# Editing a minibinder against a tRNA methyltransferase

The target is tRNA (guanine-N(7)-)-methyltransferase from unclassified Spartobacteria.

Target sequence: MEMLPQIPTGHTETPTSFPSTWLESSAAPLEIDFGCHRGAFLIGMAALHPGSNFLGIEKQSDRVARCNARAGRLGLSNAAAVTGLGSESLAVLPAACVSVFHLYFPDPWPKRRHSSRRVFQKKFLEEIRRVLRSDGILRIMTDDAPYFAEMRELTRVGWMDSPWDDGRETVLTAFEKTFRNRGQSPHQAALKPI

Starting binder sequence: MSKKERKKLKRLLRVAKKLAEIIEENPSDDSNDEDVDVTFQIILHRVKFFPLSSEAQELKKKAGDRSLSKKDRVREAKKLLAILEELIKESEQ

Backbone model:
Amino acid sequence: MEMLPQIPTGHTETPTSFPSTWLESSAAPLEIDFGCHRGAFLIGMAALHPGSNFLGIEKQSDRVARCNARAGRLGLSNAAAVTGLGSESLAVLPAACVSVFHLYFPDPWPKRRHSSRRVFQKKFLEEIRRVLRSDGILRIMTDDAPYFAEMRELTRVGWMDSPWDDGRETVLTAFEKTFRNRGQSPHQAALKPI
Amino acid sequence: MSKKERKKLKRLLRVAKKLAEIIEENPSDDSNDEDVDVTFQIILHRVKFFPLSSEAQELKKKAGDRSLSKKDRVREAKKLLAILEELIKESEQ
Repeated sequence: MEMLPQIPTGHTETPTSFPSTWLESSAAPLEIDFGCHRGAFLIGMAALHPGSNFLGIEKQSDRVARCNARAGRLGLSNAAAVTGLGSESLAVLPAACVSVFHLYFPDPWPKRRHSSRRVFQKKFLEEIRRVLRSDGILRIMTDDAPYFAEMRELTRVGWMDSPWDDGRETVLTAFEKTFRNRGQSPHQAALKPI
Repeated sequence: MSKKERKKLKRLLRVAKKLAEIIEENPSDDSNDEDVDVTFQIILHRVKFFPLSSEAQELKKKAGDRSLSKKDRVREAKKLLAILEELIKESEQ
């Protein structure tokens, strides 16, 4: 196993890393699943798209360990997860190395006294812009309308809307199906840096 | 179907099969709920390469039927995966 620096978390560390070759200029496109949870999206996308590398960043180290164990059992060398929290977790990534940044259902922290815990703030957006390629895409999705409105305000300047449907096969439909069965659609946007 | 496309499809079906096996090893593990959906999504992306018999179409319907238990959906999905694997082998002859 190739070793990379662990992303600082402030939580219990898991000795999990991803290949350093993913950061080379000649590497396959790199996509981030920020908050990959138990890895369903991460694993499914890595299976569907062997020509891209998928890195999950997840705050709970036991979930990270399960994702990596599952990727290994499935033979998916293009999927890996690391423990990370907040904008600091992006510091190990060089500028302009990410082709797609997925931020799906981040914790909304609806009480005002908890608003500093929301990850989608100016500093985090600056780190996303730094790691994204100039032709890269930030994809956001949430079921929390107030949080989505805040995300839209933060991206009003410096970002341009792009079509959500990029013509690519995805496993995201499983999550969307739950909301459509209730007659609801999540709030979503695909954004290019400008 | 090209040789590259066939290799990619084989990889996907192998992954779906292994994921179904993981689910069956511990069917009471709630963390596997999303894995059922991922398995089904992988199958859905690939059935478009094959004309499906009425038996295979019924398996597809059952594998996606949320009124069935996780165990039953995975069982039907595995039957469909076996059919797809056989169709790929036939296309190599």

All structures here are computer models, and every effect on binding is predicted from them, not measured.

## Helix 1 and the target's basic residues

Q: Binder L19, in helix 1, rests against target L74, while binder D35, in helix 2, packs against target R70 and forms a salt bridge with it. Would L19W with D35E likely compromise the binder's hold?

A: Yes, the predicted hold is far weaker, and the starting design remains the baseline. No reliable bound arrangement emerges, so contacts cannot show which edit is responsible.

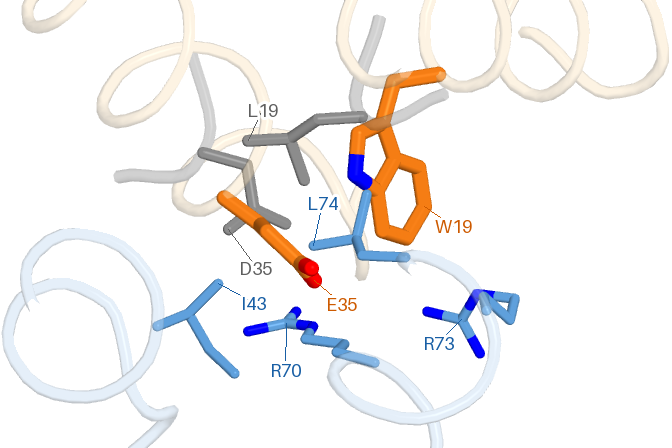
L19W and D35E near target I43, R70, R73 and L74, with old side chains gray, new ones orange and target residues blue. Dashes in these pictures mark polar contacts in a single prediction; the text goes by what most predictions agree on, which may be fewer bonds.

Q: Should L19W alone, replacing the leucine that touches target L74, be considered a gain-of-binding variant?

A: No, it is predicted to lose binding heavily and is dropped. The model cannot place the binder with confidence; perhaps the bulky indole is hard to accommodate in this otherwise unchanged design.

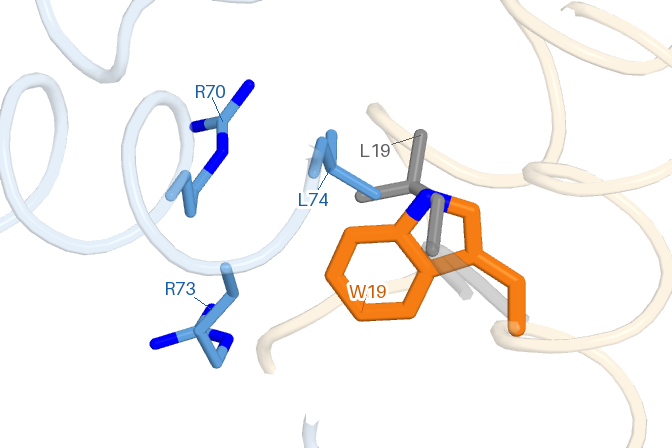
L19W beside target R70, R73 and L74.

Q: Binder R66, in a loop, only grazes target T178. Does a variant combining R66E with L19W, at the contact with target L74, lose affinity?

A: No, it gains a great deal of predicted affinity and becomes the baseline. Binder W19 lies against target I43, G44 and L74, and binder E66 forms a salt bridge with target K177 and a hydrogen bond with N181. Binder D29 loses its bridge to the target's own R66. Since L19W alone fares badly, R66E makes the difference, probably by putting an acid in place of a base near target K177. Whether the tryptophan itself helps is unresolved.

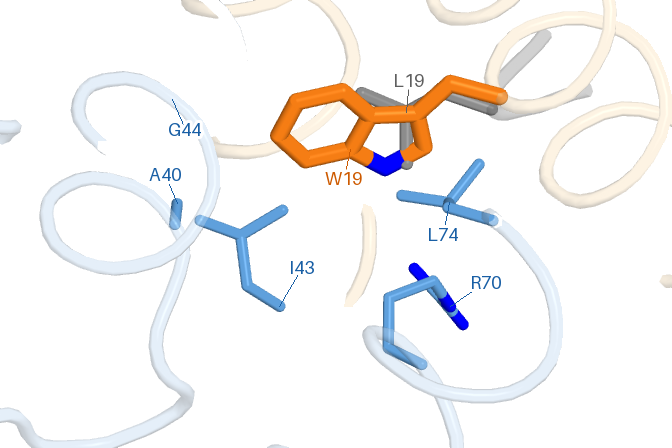
L19W among target A40, I43, G44, R70 and L74.

Q: Binder A20, in helix 1, has no lasting target contact, and binder D35 now pairs with target R66 and R70. Would A20L with D35E likely compromise the hold?

A: Unlikely; the modelled hold tightens, and both edits join the baseline. Binder E35 keeps both salt bridges and reaches target A40, while binder D29 regains target R66 and binder N32 loses its hydrogen bonds. The new leucine stays off the target, though it might steady the binder's fold. Neither edit can be credited separately.

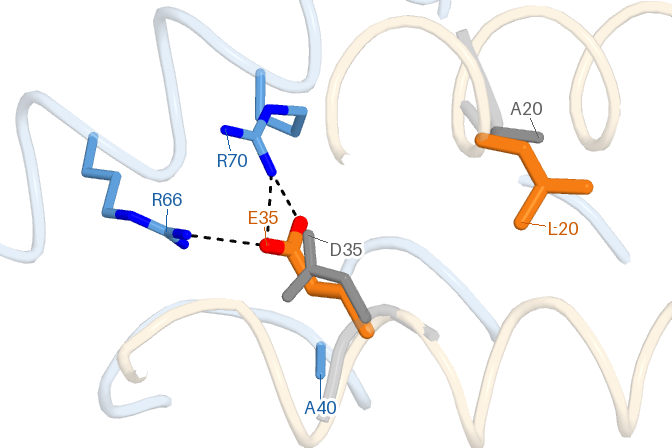
D35E and A20L, shown with target A40, R66 and R70.

## Helix 2 and the loop before it

Q: In helix 2, binder V38 touches target A40 and V171. Binder H45 lies against target L48 and E169 and hydrogen-bonds to the backbone of T170. Should V38H with H45Y be considered a gain-of-binding variant?

A: No, computed binding falls sharply, and the baseline stands. There is no dependable docked structure to inspect. Both side chains grow, so crowding is plausible, and histidine also brings polarity to a nonpolar patch.

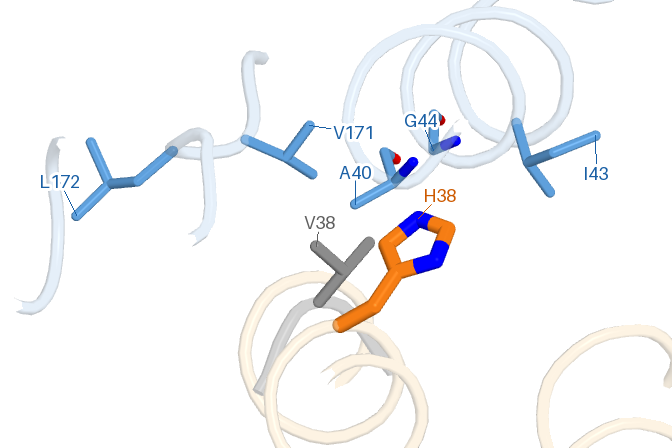
V38H among target A40, I43, G44, V171 and L172.

Q: Binder loop residue S31 touches target R38 and hydrogen-bonds to target R66. Binder Q41, in helix 2, meets target V171 and L172, hydrogen-bonding to the latter's backbone. Does the variant with S31E and Q41D lose affinity?

A: Yes, much of the predicted affinity is lost, and neither edit is kept. The binder's placement becomes uncertain. Aspartate may be too short and too charged to replace glutamine, or glutamate too large for the serine's site.

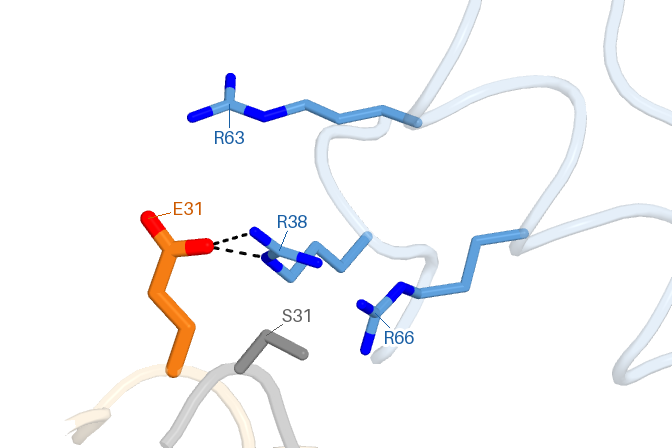
S31E near target R38, R63 and R66.

Q: Binder loop residue D29 forms a salt bridge with target R66, and binder H45 contacts target L48, E169 and T170. Would D29M with H45Y likely compromise the hold?

A: Yes, a weaker hold is expected, so the baseline stays. Binder M29 only brushes target R66, binder Y45 retains just target E169, and binder S31 loses its contacts. A poorly fitting tyrosine or a loosened loop could each account for the decline.

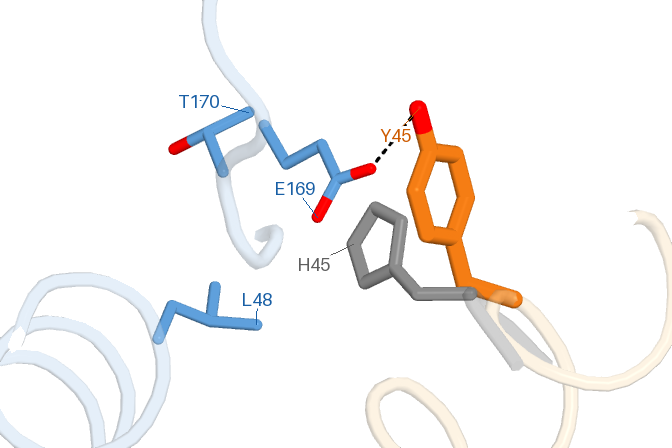
H45Y beside target L48, E169 and T170.

## Around target P50, K177 and E169

Q: In helix 1, binder R11 touches target P50 and hydrogen-bonds to the backbone of target A47, while binder L12 sits against target A47 and L48. Should R11Y with L12M be considered a gain-of-binding variant?

A: No, the predicted effect is about neutral, and the edits are left behind. Binder Y11 rests on target P50 and L76, and binder M12 keeps target L48. New aromatic packing may offset the lost contacts with target A47.

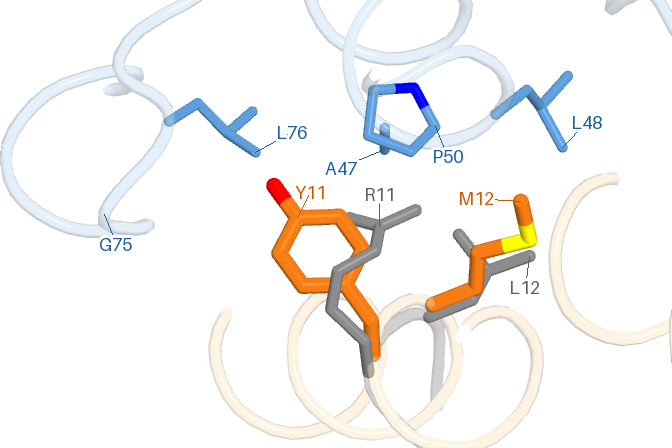
R11Y and L12M near target A47, L48, P50 and L76.

Q: Binder D37, in helix 2, and binder loop residue E66 both form salt bridges with target K177. Does the variant with D37S and E66P lose affinity?

A: Yes, computed affinity drops steeply, and the design is discarded. No trustworthy complex emerges. Removing both acidic partners of the lysine is a likely cause, although proline could also distort the loop.

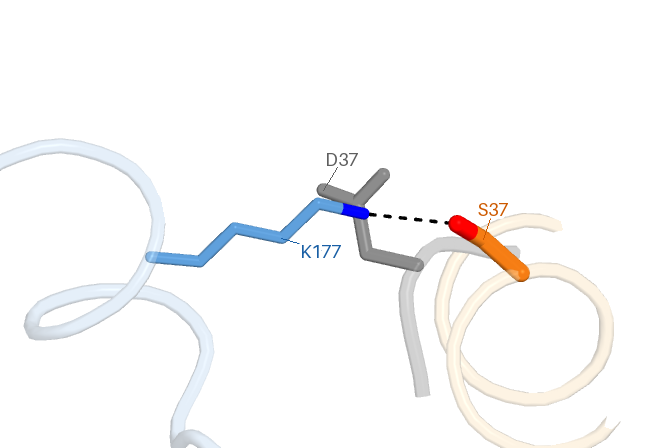
D37S beside target K177.

Q: Would D37E alone, lengthening the helix 2 acid that pairs with target K177, likely compromise the hold?

A: Unlikely; the modelled hold stays about the same, and the baseline keeps D37. Glutamate makes the same salt bridge, suggesting that the flexible lysine can meet an acid of either length.

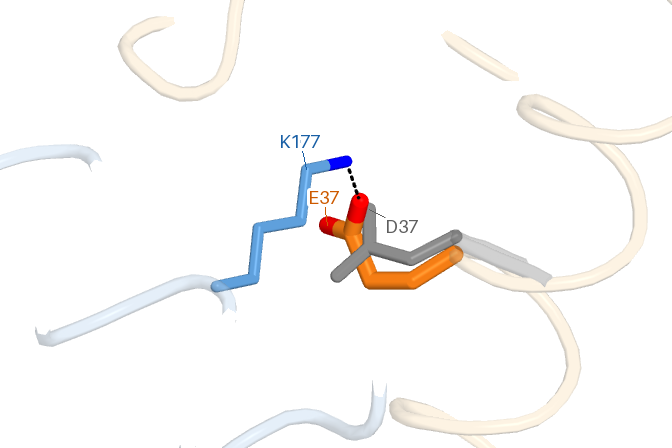
D37E beside target K177.

Q: Binder R46, in helix 2, forms a salt bridge with target E169. Should R46L be considered a gain-of-binding variant?

A: Yes, it is predicted to gain binding and becomes the baseline. Binder L46 makes no persistent target contact, but binder K8, in helix 1, now pairs with target E169. Removing the arginine may free that acid for a better-placed partner, though this exchange alone does not clearly explain the gain.

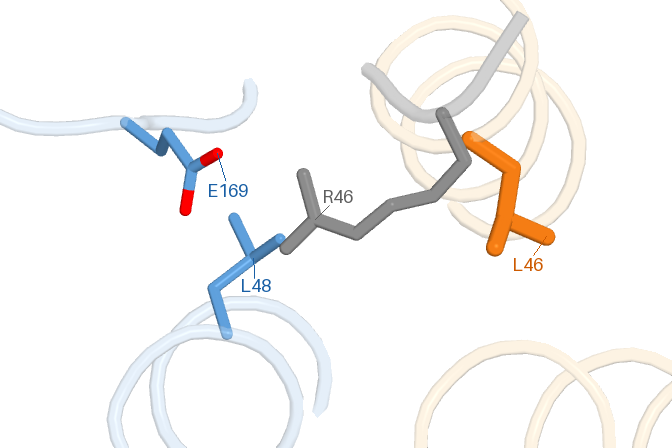
R46L, shown with target L48 and E169.

## The binder helices along the target's arginines and L48

Q: Binder I22, in helix 1, nestles against target R70, R73 and L74. Does the I22L variant lose affinity?

A: No, predicted affinity is roughly preserved, and the baseline keeps isoleucine. Leucine touches the same residues. This surface, formed by a leucine and probably the arginines' hydrocarbon stems, seems to accept either branching pattern.

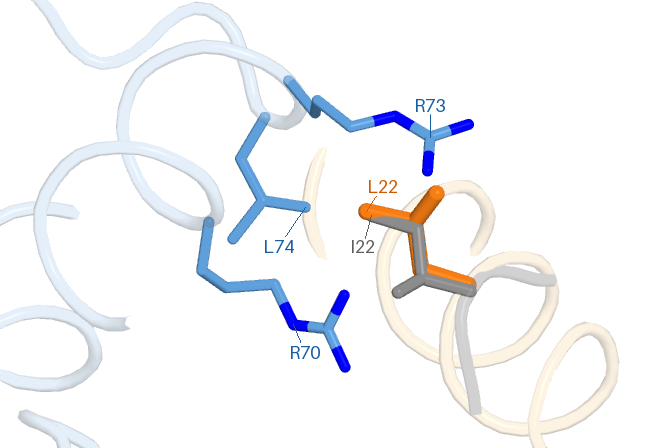
I22L against target R70, R73 and L74.

Q: Binder E35 pairs with target R66 and R70. Would E35D, together with I22L at the contact with target R70, R73 and L74, likely compromise the hold?

A: Unlikely; the computed hold hardly changes, and the baseline stays. Binder L22 preserves the packing and binder D35 both salt bridges, although binder D29 lets go of target R66. Acid length appears to matter little at position 35, hinting that A20L may have contributed to the earlier gain.

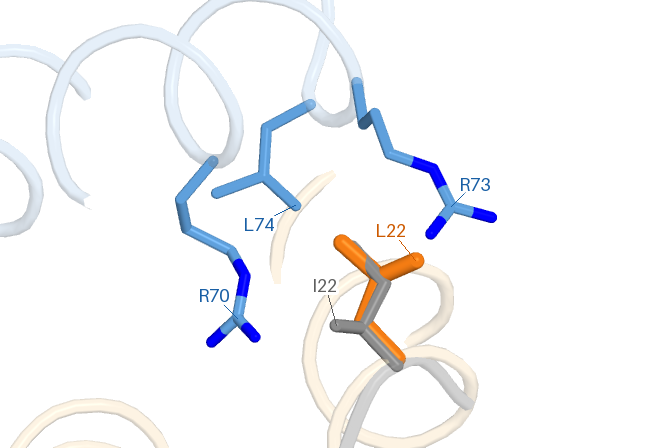
I22L, from the paired edit, with target R70, R73 and L74.

Q: Binder F40, in helix 2, has no regular target partner, while binder H45 meets target L48, E169 and the T170 backbone. Should F40H with H45Q be considered a gain-of-binding variant?

A: No, binding is expected to stay level, and neither edit is adopted. Binder H40 just skims target K177. Binder Q45 lacks the backbone hydrogen bond but still lies against target L48 and E169. That packing, which tyrosine partly loses, may matter more than the bond.

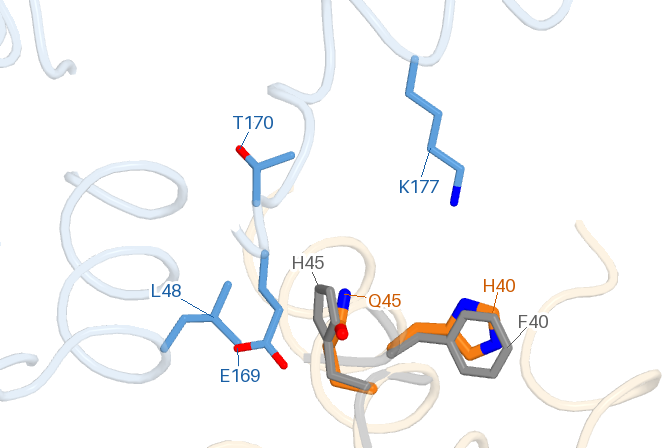
H45Q and F40H with target L48, E169, T170 and K177.

Q: Binder S31 touches target R38 and hydrogen-bonds to target R66, and binder E35 bridges target R66 and R70. Does the variant with S31T and E35R lose affinity?

A: Yes, the predicted loss is large, and the baseline is retained. Binder T31 keeps target R38 but loses the hydrogen bond. Binder R35 brings positive charge close to target R66 and R70, and farther away binder K8 parts from target E169. Repulsion is the likeliest cause, though the threonine may contribute.

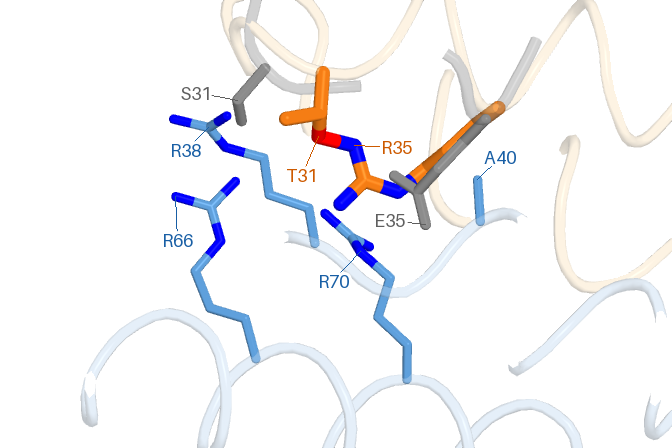
E35R and S31T near target R38, A40, R66 and R70.

Q: Binder K18, in helix 1, leans on target L74 and sits near the like charge of target R73; binder F40 has no stable contact. Would K18D with F40H likely compromise the hold?

A: Unlikely; the predicted hold is much the same, so the baseline is unchanged. Binder D18 scarcely reaches target L74, and binder H40 finds no steady partner. Relief from repulsion may be cancelled by lost packing.

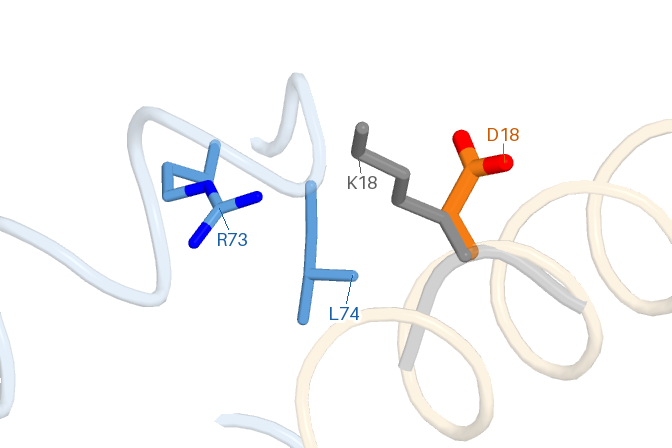
K18D beside target R73 and L74.

## The whole interface

The best design carries L19W, A20L, D35E, R46L and R66E. It is predicted to bind far better than the start, and its interface is modelled with confidence.

Final binder sequence: MSKKERKKLKRLLRVAKKWLEIIEENPSDDSNDEEVDVTFQIILHLVKFFPLSSEAQELKKKAGDESLSKKDRVREAKKLLAILEELIKESEQ

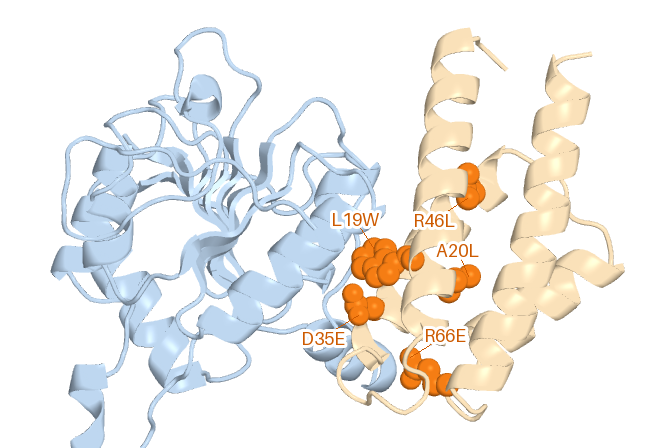
The final complex, with the target pale blue, the binder pale orange and side chains that differ from the start as orange spheres.

The predictions favor acids facing the target's basic residues. Binder positions 37 and 66 share target K177, position 35 spans target R66 and R70, and binder E25 and D29 pair with target R73 and R66, respectively. Glutamate at 66 has the clearest support, while either acid serves at 35 and 37. Near target E169, the models prefer leucine to arginine at binder position 46, leaving the salt bridge to binder K8.

Between these charges, the favored design relies on nonpolar packing. Binder W19 covers target I43, G44 and L74, though it fares well only in designs that also carry E66. Isoleucine or leucine suits position 22, and binder V38 meets target A40 and V171. Histidine or glutamine at 45 maintains contact with target L48, and binder S31 and Q41 supply hydrogen bonds. Positions 11, 12, 18 and 40 appear tolerant of the edits tried.

The predictions argue against a positive charge at 35, removing both acids near target K177, bulkier rings at 38 and 45, and replacing binder S31 or Q41. Each of these warnings comes from paired edits, so the blame on any single position remains an inference.